# Mutating a nanobody against a Bacillales nucleotidyltransferase domain

Target, a nucleotidyltransferase domain-containing protein from Bacillales (possibly one domain of it): MARTEAEIREMIKQYVNALEREISVKRVILYGSYAKGTATNDSDIDIAVESNDFSDHYLKEWQRLYRYVWKSGADPLLEPRPLLRDSEPFMTEEILKTGKVIYEADKETALPD

Starting nanobody (VHH): EVQLVESGGGLVQPGGSLRLSCAASGRTLETVSDGWFRQAPGKGRELVASILIAFNFTYYPDSVEGRFTISRDNAKRMVYLQMNSLRAEDTAVYYCAALYRIGPGQKRQYWGQGTQVTVSS

Backbone model:
Amino acid sequence: MARTEAEIREMIKQYVNALEREISVKRVILYGSYAKGTATNDSDIDIAVESNDFSDHYLKEWQRLYRYVWKSGADPLLEPRPLLRDSEPFMTEEILKTGKVIYEADKETALPD
Amino acid sequence: EVQLVESGGGLVQPGGSLRLSCAASGRTLETVSDGWFRQAPGKGRELVASILIAFNFTYYPDSVEGRFTISRDNAKRMVYLQMNSLRAEDTAVYYCAALYRIGPGQKRQYWGQGTQVTVSS
Repeated sequence: MARTEAEIREMIKQYVNALEREISVKRVILYGSYAKGTATNDSDIDIAVESNDFSDHYLKEWQRLYRYVWKSGADPLLEPRPLLRDSEPFMTEEILKTGKVIYEADKETALPD
Repeated sequence: EVQLVESGGGLVQPGGSLRLSCAASGRTLETVSDGWFRQAPGKGRELVASILIAFNFTYYPDSVEGRFTISRDNAKRMVYLQMNSLRAEDTAVYYCAALYRIGPGQKRQYWGQGTQVTVSS
């Protein structure tokens, strides 16, 4: 059976919590078959990670995102990519058009000292 | 279908070494990643080594970093785990796992049945 939205949201929460030790995550957008409602048990869990902290070394940024799949204990089907507005404008537009925001940094919940 | 079989487990003294092997057989599929997991009594299964093929990128958790090494022999369809400087807390059942591409946008993880590693004096 495909993962439920609740399972995916919990996994992404843990993933982002781990990843934020290195970069700030602005949003995570679920796209592909899960966003379209056509996912099966073997479907990739496609996410795009939006951050202002990505460098121009896109391969290293993809490797970092995969390291945190393992480090957070996420589902092995989780397939992260950096959202690259300038270098991948068509992919970015498709992800934003068809995807579902499943995490967004909330400025109103920033912890006071 | 794909079958994974671990071997090389056993009893070893603290500070010793073991090399685990994982043999893949059956259907040949494109490998996305290979990994080794372990599960100690009363604990959850934890990843101890992985390699993502496309990036030739390896990962080890801090608990085994510098002591364990994953390697592959693609021609023989073998994956290995070299375990050095073993400690009592490394005692566990060790499982190999492989993630294969089974179609566009689709992957499946396969598991071996496990091999026992016991580190004790």

Residues are numbered sequentially along each chain, not by an antibody scheme. The site has a helical face, including target W62, Q63, Y66, R67, W70 and K71, which the nanobody's CDR2 covers. CDR3 meets neighbouring loops and strands, which carry acidic D42, D44, D46 and E79, along with T40, P76 and L77.

Every structure and binding outcome here comes from computation, not experiment. Each round mutates the template, the best design so far, and is judged against it.

## Round 1: F57→L

With F57→L in CDR2, predicted affinity increases. Phenylalanine packs against target Q63, R67 and W70, while leucine keeps Q63 and W70. Binder Y59 also lets go of R67. Since contact shrinks, the benefit may lie in a smaller side chain fitting the helix more easily. L57 joins the template.

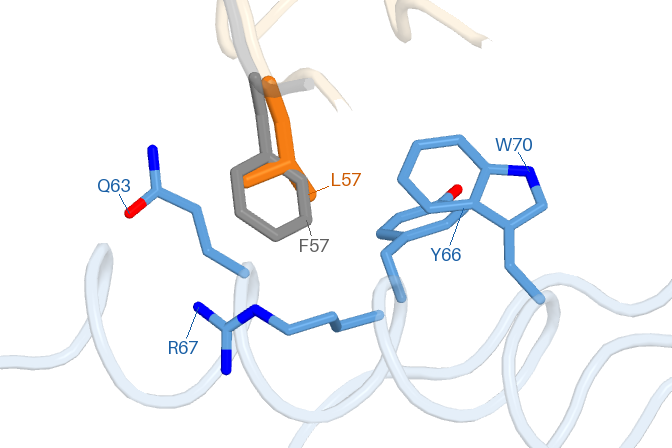
F57→L beside target Q63, Y66, R67 and W70, with the old side chain gray, the new one orange and target residues blue. Only one of the repeated predictions is pictured each time, with dashes for its possible hydrogen bonds; the discussion ignores those that don't recur across predictions.

## Round 2: T58→E and G105→R

Pairing T58→E in CDR2 with G105→R in CDR3 improves the modelled interface. Position 58 only grazes target W70, before and after. Arginine preserves glycine's backbone hydrogen bond with target D44 and adds a salt bridge to D46. That is a plausible source of the gain, though this round cannot separate the mutations. Both are carried forward.

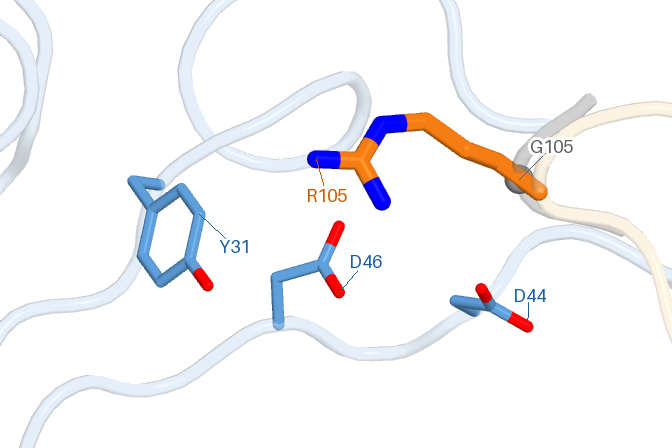
G105→R with target Y31, D44 and D46.

## Round 3: S50→Y

S50→Y in CDR2 has a strongly negative predicted effect. The template's serine packs against target W70 and hydrogen-bonds to it, whereas tyrosine makes no lasting contact, probably because its ring is too large here. Binder R105 gains packing and a salt bridge with target D44, but this does not compensate. S50 stays.

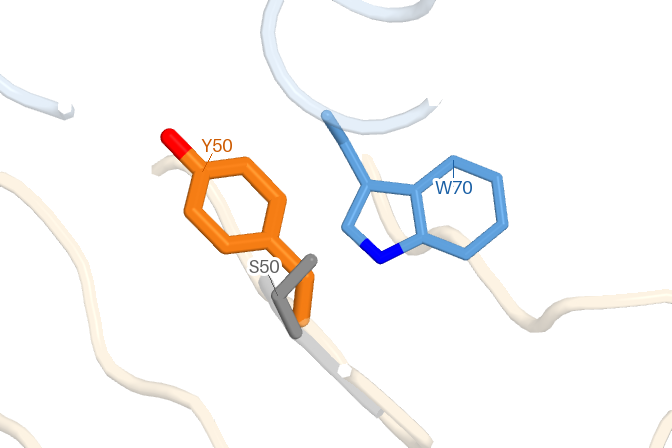
S50→Y next to target W70.

## Round 4: R105→N

Predicted affinity decreases with R105→N. Asparagine retains the backbone hydrogen bond with target D44 but, being short and neutral, loses the salt bridge to D46. This supports a real contribution from arginine's charge and reach, and the template keeps it.

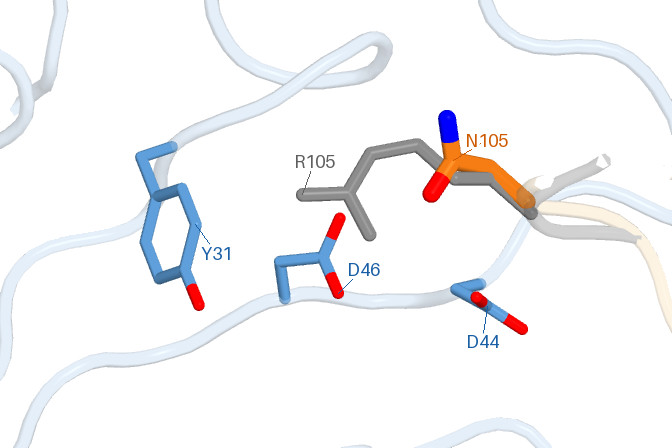
R105→N with target Y31, D44 and D46.

## Round 5: K107→V

After K107→V in CDR3, the modelled interface deteriorates sharply. Lysine forms salt bridges with target D44 and E79, packs on L77 and pairs its backbone with that of D42. The valine variant cannot be placed reliably on the target, suggesting that this long, positive side chain anchors the loop. K107 is retained.

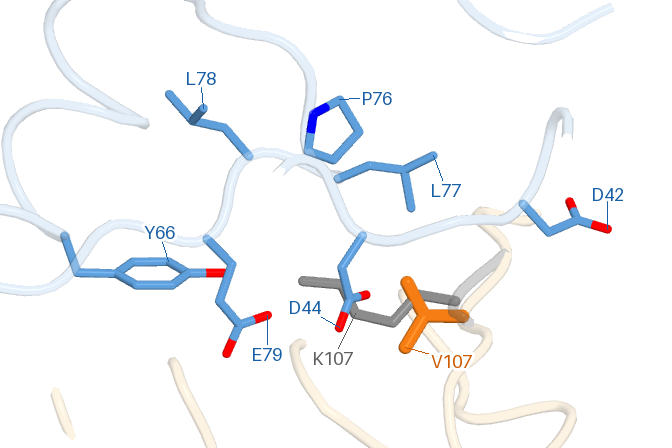
K107→V, laid onto the earlier design's pose, with target D42, D44, Y66, P76, L77, L78 and E79.

## Round 6: R101→M

R101→M, also in CDR3, greatly decreases predicted affinity. The template's arginine forms a salt bridge with target D44, and with methionine no dependable binding pose emerges. Methionine is long and flexible too, so the missing charge is the likely cause. R101 remains.

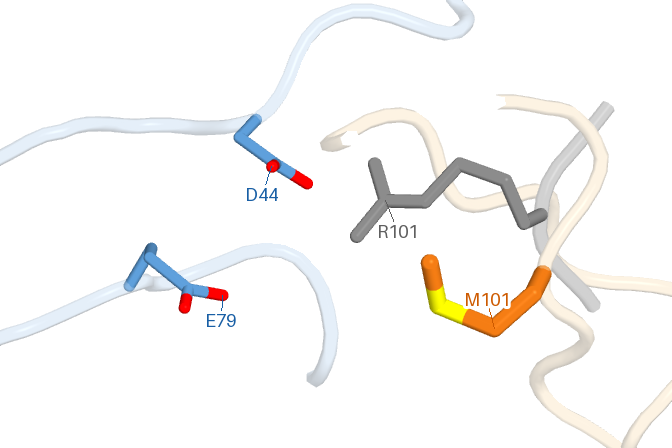
R101→M near target D44 and E79.

## Round 7: R108→P

The predicted effect of R108→P in CDR3 is strongly negative. Arginine pairs with target D42, while the proline variant's position on the target is uncertain. Proline both removes the charge and restricts the backbone, and either could be responsible. The template is unchanged.

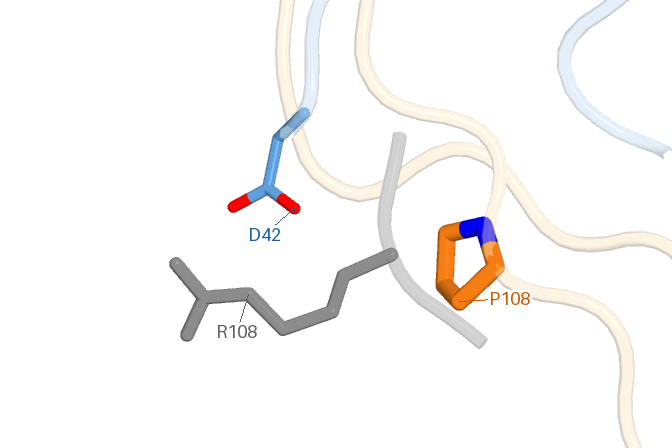
R108→P beside target D42.

## Round 8: Y59→W

Y59→W in CDR2 leaves predicted affinity about the same. Tyrosine lies against target W70 and K71, and tryptophan keeps these while also reaching R67. Either aromatic ring seems adequate, and the extra contact brings no clear benefit. The template keeps Y59.

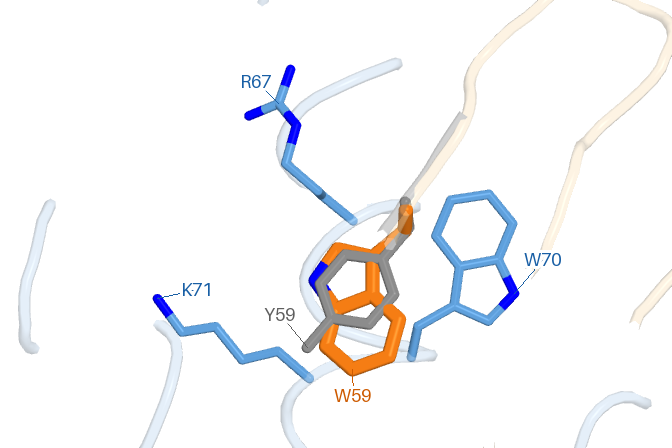
Y59→W against target R67, W70 and K71.

## Round 9: Y59→V and L99→G

Combining Y59→V with L99→G in CDR3 makes the modelled interface deteriorate markedly. Valine still touches target W70 and K71 and adds R67, but glycine gives up leucine's packing on P76.

Other contacts shift too. Binder S33 and F37 meet W70, L57 trades W70 for R67, S50 loses its hydrogen bond to W70, and K107 loses its salt bridge to target D44. Shrinking both side chains may reseat the nanobody, but neither can be blamed alone. Both mutations are discarded.

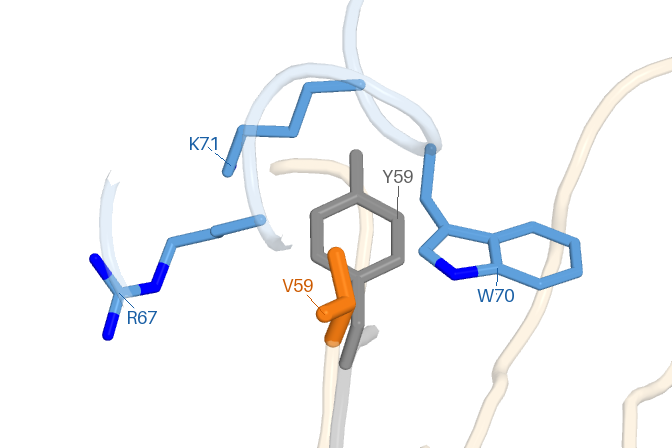
Y59→V against target R67, W70 and K71.

## Round 10: L57→H and Q106→Y

With L57→H and, in CDR3, Q106→Y, predicted affinity decreases steeply. In the template, leucine packs on target Q63 and W70, while glutamine hydrogen-bonds to T40 and rests against D42. The variant has no trustworthy pose. A polar ring at 57 or a bulky one at 106 could be the cause, and neither is kept.

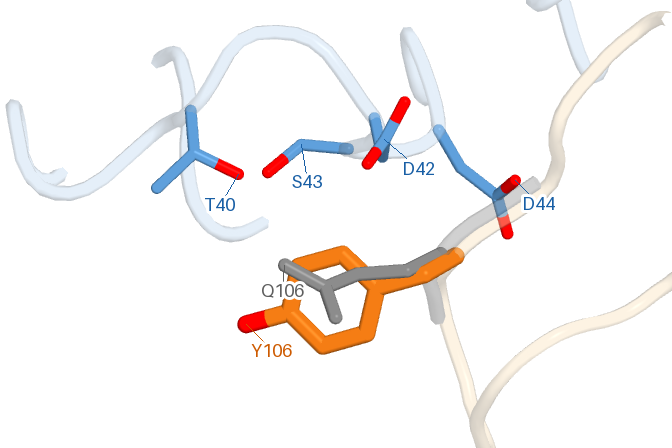
Q106→Y with target T40, D42, S43 and D44.

## Round 11: L52→V and R105→N

L52→V in CDR2 together with R105→N has a large negative predicted effect. The template's leucine packs on target Y66 and W70 and its arginine pairs with D46, but the variant cannot be positioned with confidence. R105→N alone costs less, so shortening L52 probably adds to the damage, perhaps by falling short of those rings. The template stands.

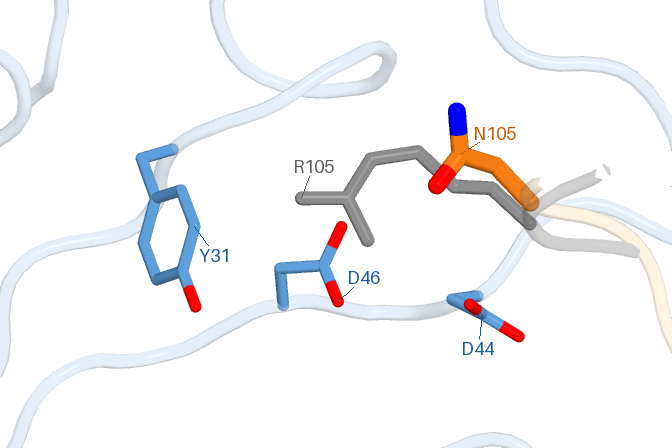
R105→N with target Y31, D44 and D46.

## Round 12: R108→N

The modelled interface deteriorates severely with R108→N. The salt bridge to target D42 disappears, and asparagine only brushes D42 and L77. Asparagine lacks proline's backbone constraint yet also fares badly, which points to the loss of arginine's charge and reach in both variants. R108 stays.

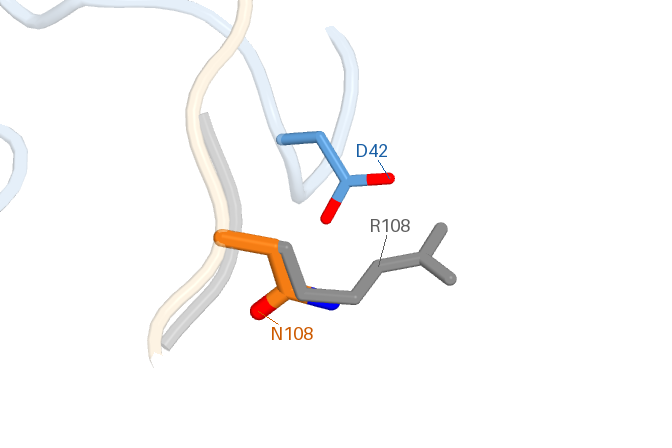
R108→N beside target D42.

## Round 13: E58→Y

For E58→Y, the predicted effect is roughly neutral. Both side chains hardly reach target W70, so this position appears peripheral. Binder F55 gains a backbone hydrogen bond to target Q63, and R105 gains packing and a salt bridge with D44, without a net benefit. E58 is kept.

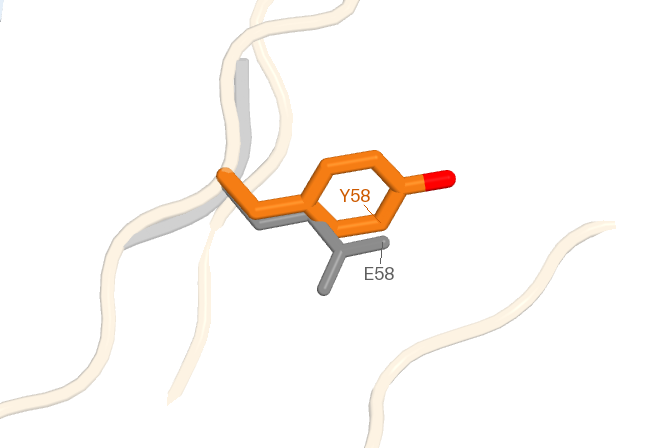
E58→Y, with no target residue close enough to be drawn.

## Round 14: L57→F

Restoring phenylalanine with L57→F decreases predicted affinity. The ring touches target R67 and W70 in place of leucine's Q63 and W70, and binder S50 loses its hydrogen bond to W70. R105 gains contact with target D44 and E79, which does not offset the change. As in round 1, leucine seems the better fit, and it remains.

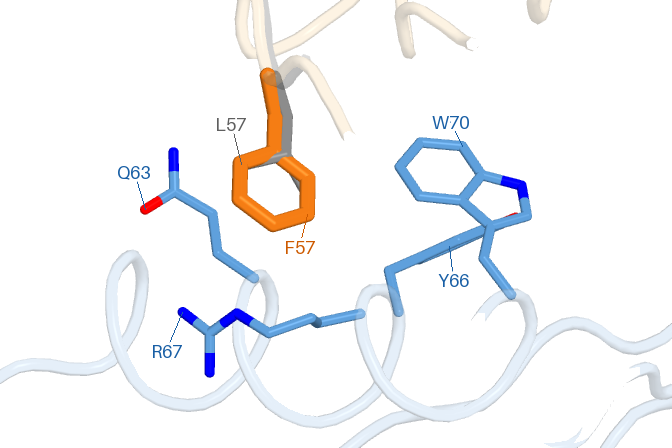
L57→F beside target Q63, Y66, R67 and W70.

## Round 15: Q109→E

Q109→E in CDR3 produces a large decrease in predicted affinity. Both residues pack on target P76, so the contacts do not explain it. One possibility is that a negative charge is unwelcome in a loop facing an acidic patch. The template retains Q109.

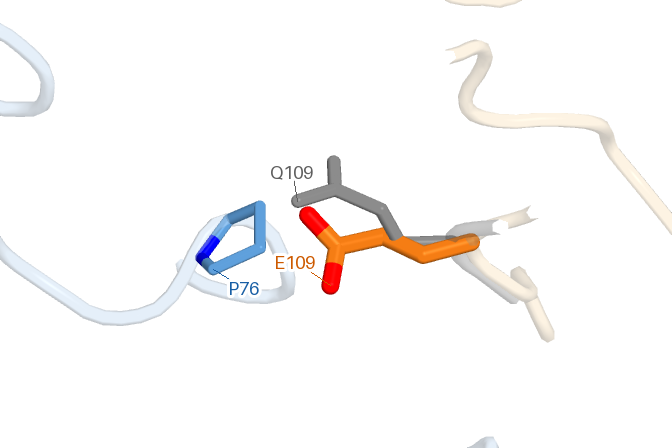
Q109→E next to target P76.

## Round 16: I102→Y

When I102→Y is made in CDR3, the modelled interface deteriorates greatly. Isoleucine packs against target D42, whereas tyrosine scarcely reaches it despite being larger. The compact, branched side chain probably fits where a long, flat ring cannot. I102 stays.

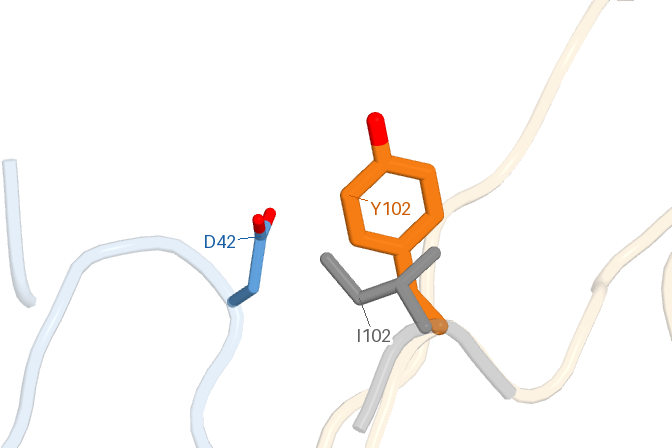
I102→Y beside target D42.

## Round 17: A54→R

A54→R in CDR2 has a positive predicted effect. Alanine makes no steady contact, while arginine reaches target W62 and packs against it. Arginine often suits a tryptophan ring, through its long chain or a cation–π interaction. Binder R105 also gains packing and a salt bridge with target D44, but these appear in unsuccessful variants too, making W62 the likelier explanation. R54 enters the template.

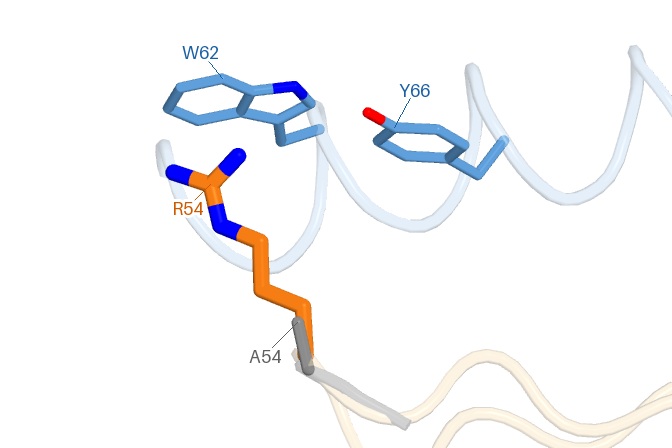
A54→R with target W62 and Y66.

## Round 18: Y59→S

Predicted affinity decreases sharply with Y59→S. Serine still touches target W70 but loses K71. Binder L52 and L57 also come off W70, and R105 stops packing on target D44. Together with the tolerated tryptophan, this suggests that a large ring at 59 helps seat CDR2 on the helix. Y59 is retained.

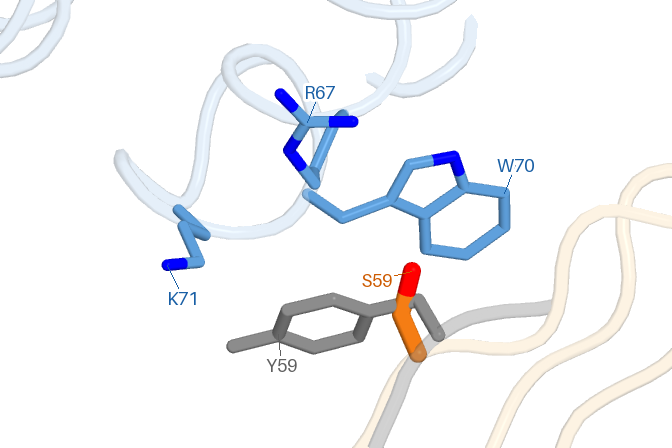
Y59→S against target R67, W70 and K71.

## The resulting design

The best design is the template from round 17: EVQLVESGGGLVQPGGSLRLSCAASGRTLETVSDGWFRQAPGKGRELVASILIRFNLEYYPDSVEGRFTISRDNAKRMVYLQMNSLRAEDTAVYYCAALYRIGPRQKRQYWGQGTQVTVSS

It carries A54→R, F57→L, T58→E and G105→R. Its interface is modelled with confidence, and its predicted affinity is far higher than that of the starting nanobody.

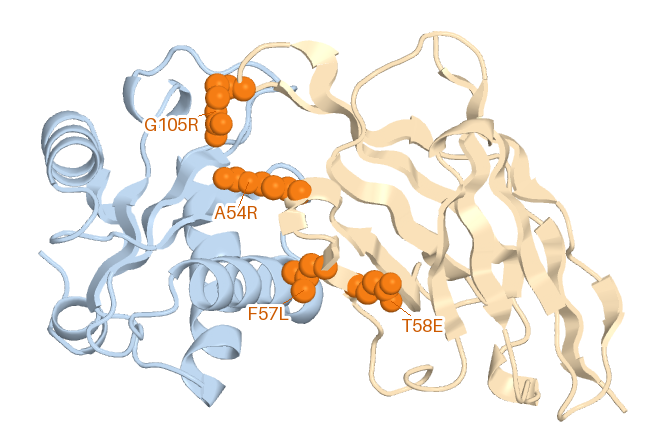
The final complex, with the target pale blue, the binder pale orange and side chains that differ from the start as orange spheres.

## What this target wants

At the acidic patch, the predictions favor long, positive side chains in CDR3. In the final model, binder R101 and K107 pair with target D44 and E79, R105 with D44 and D46, and R108 with D42. Backbone hydrogen bonds from positions 105 and 107 help hold the loop. Compact I102 and neutral Q109 are preferred to the alternatives tried. Binder L99 on target P76 and Q106 on T40 also make contact, though neither is tested alone.

On the helical face, the predictions favor a close fit around target W70, where binder framework residue L47 joins CDR2. This means small, polar S50, leucine at 57 and probably at 52, and a large aromatic at 59. Binder R54 extends the interface to target W62, beside F55, which covers target L59, W62, Q63 and Y66. Position 58 appears tolerant.

The models argue against removing CDR3's positive charges, putting an acid at 109, placing aromatic rings at 50, 57 or 102, and shrinking position 59.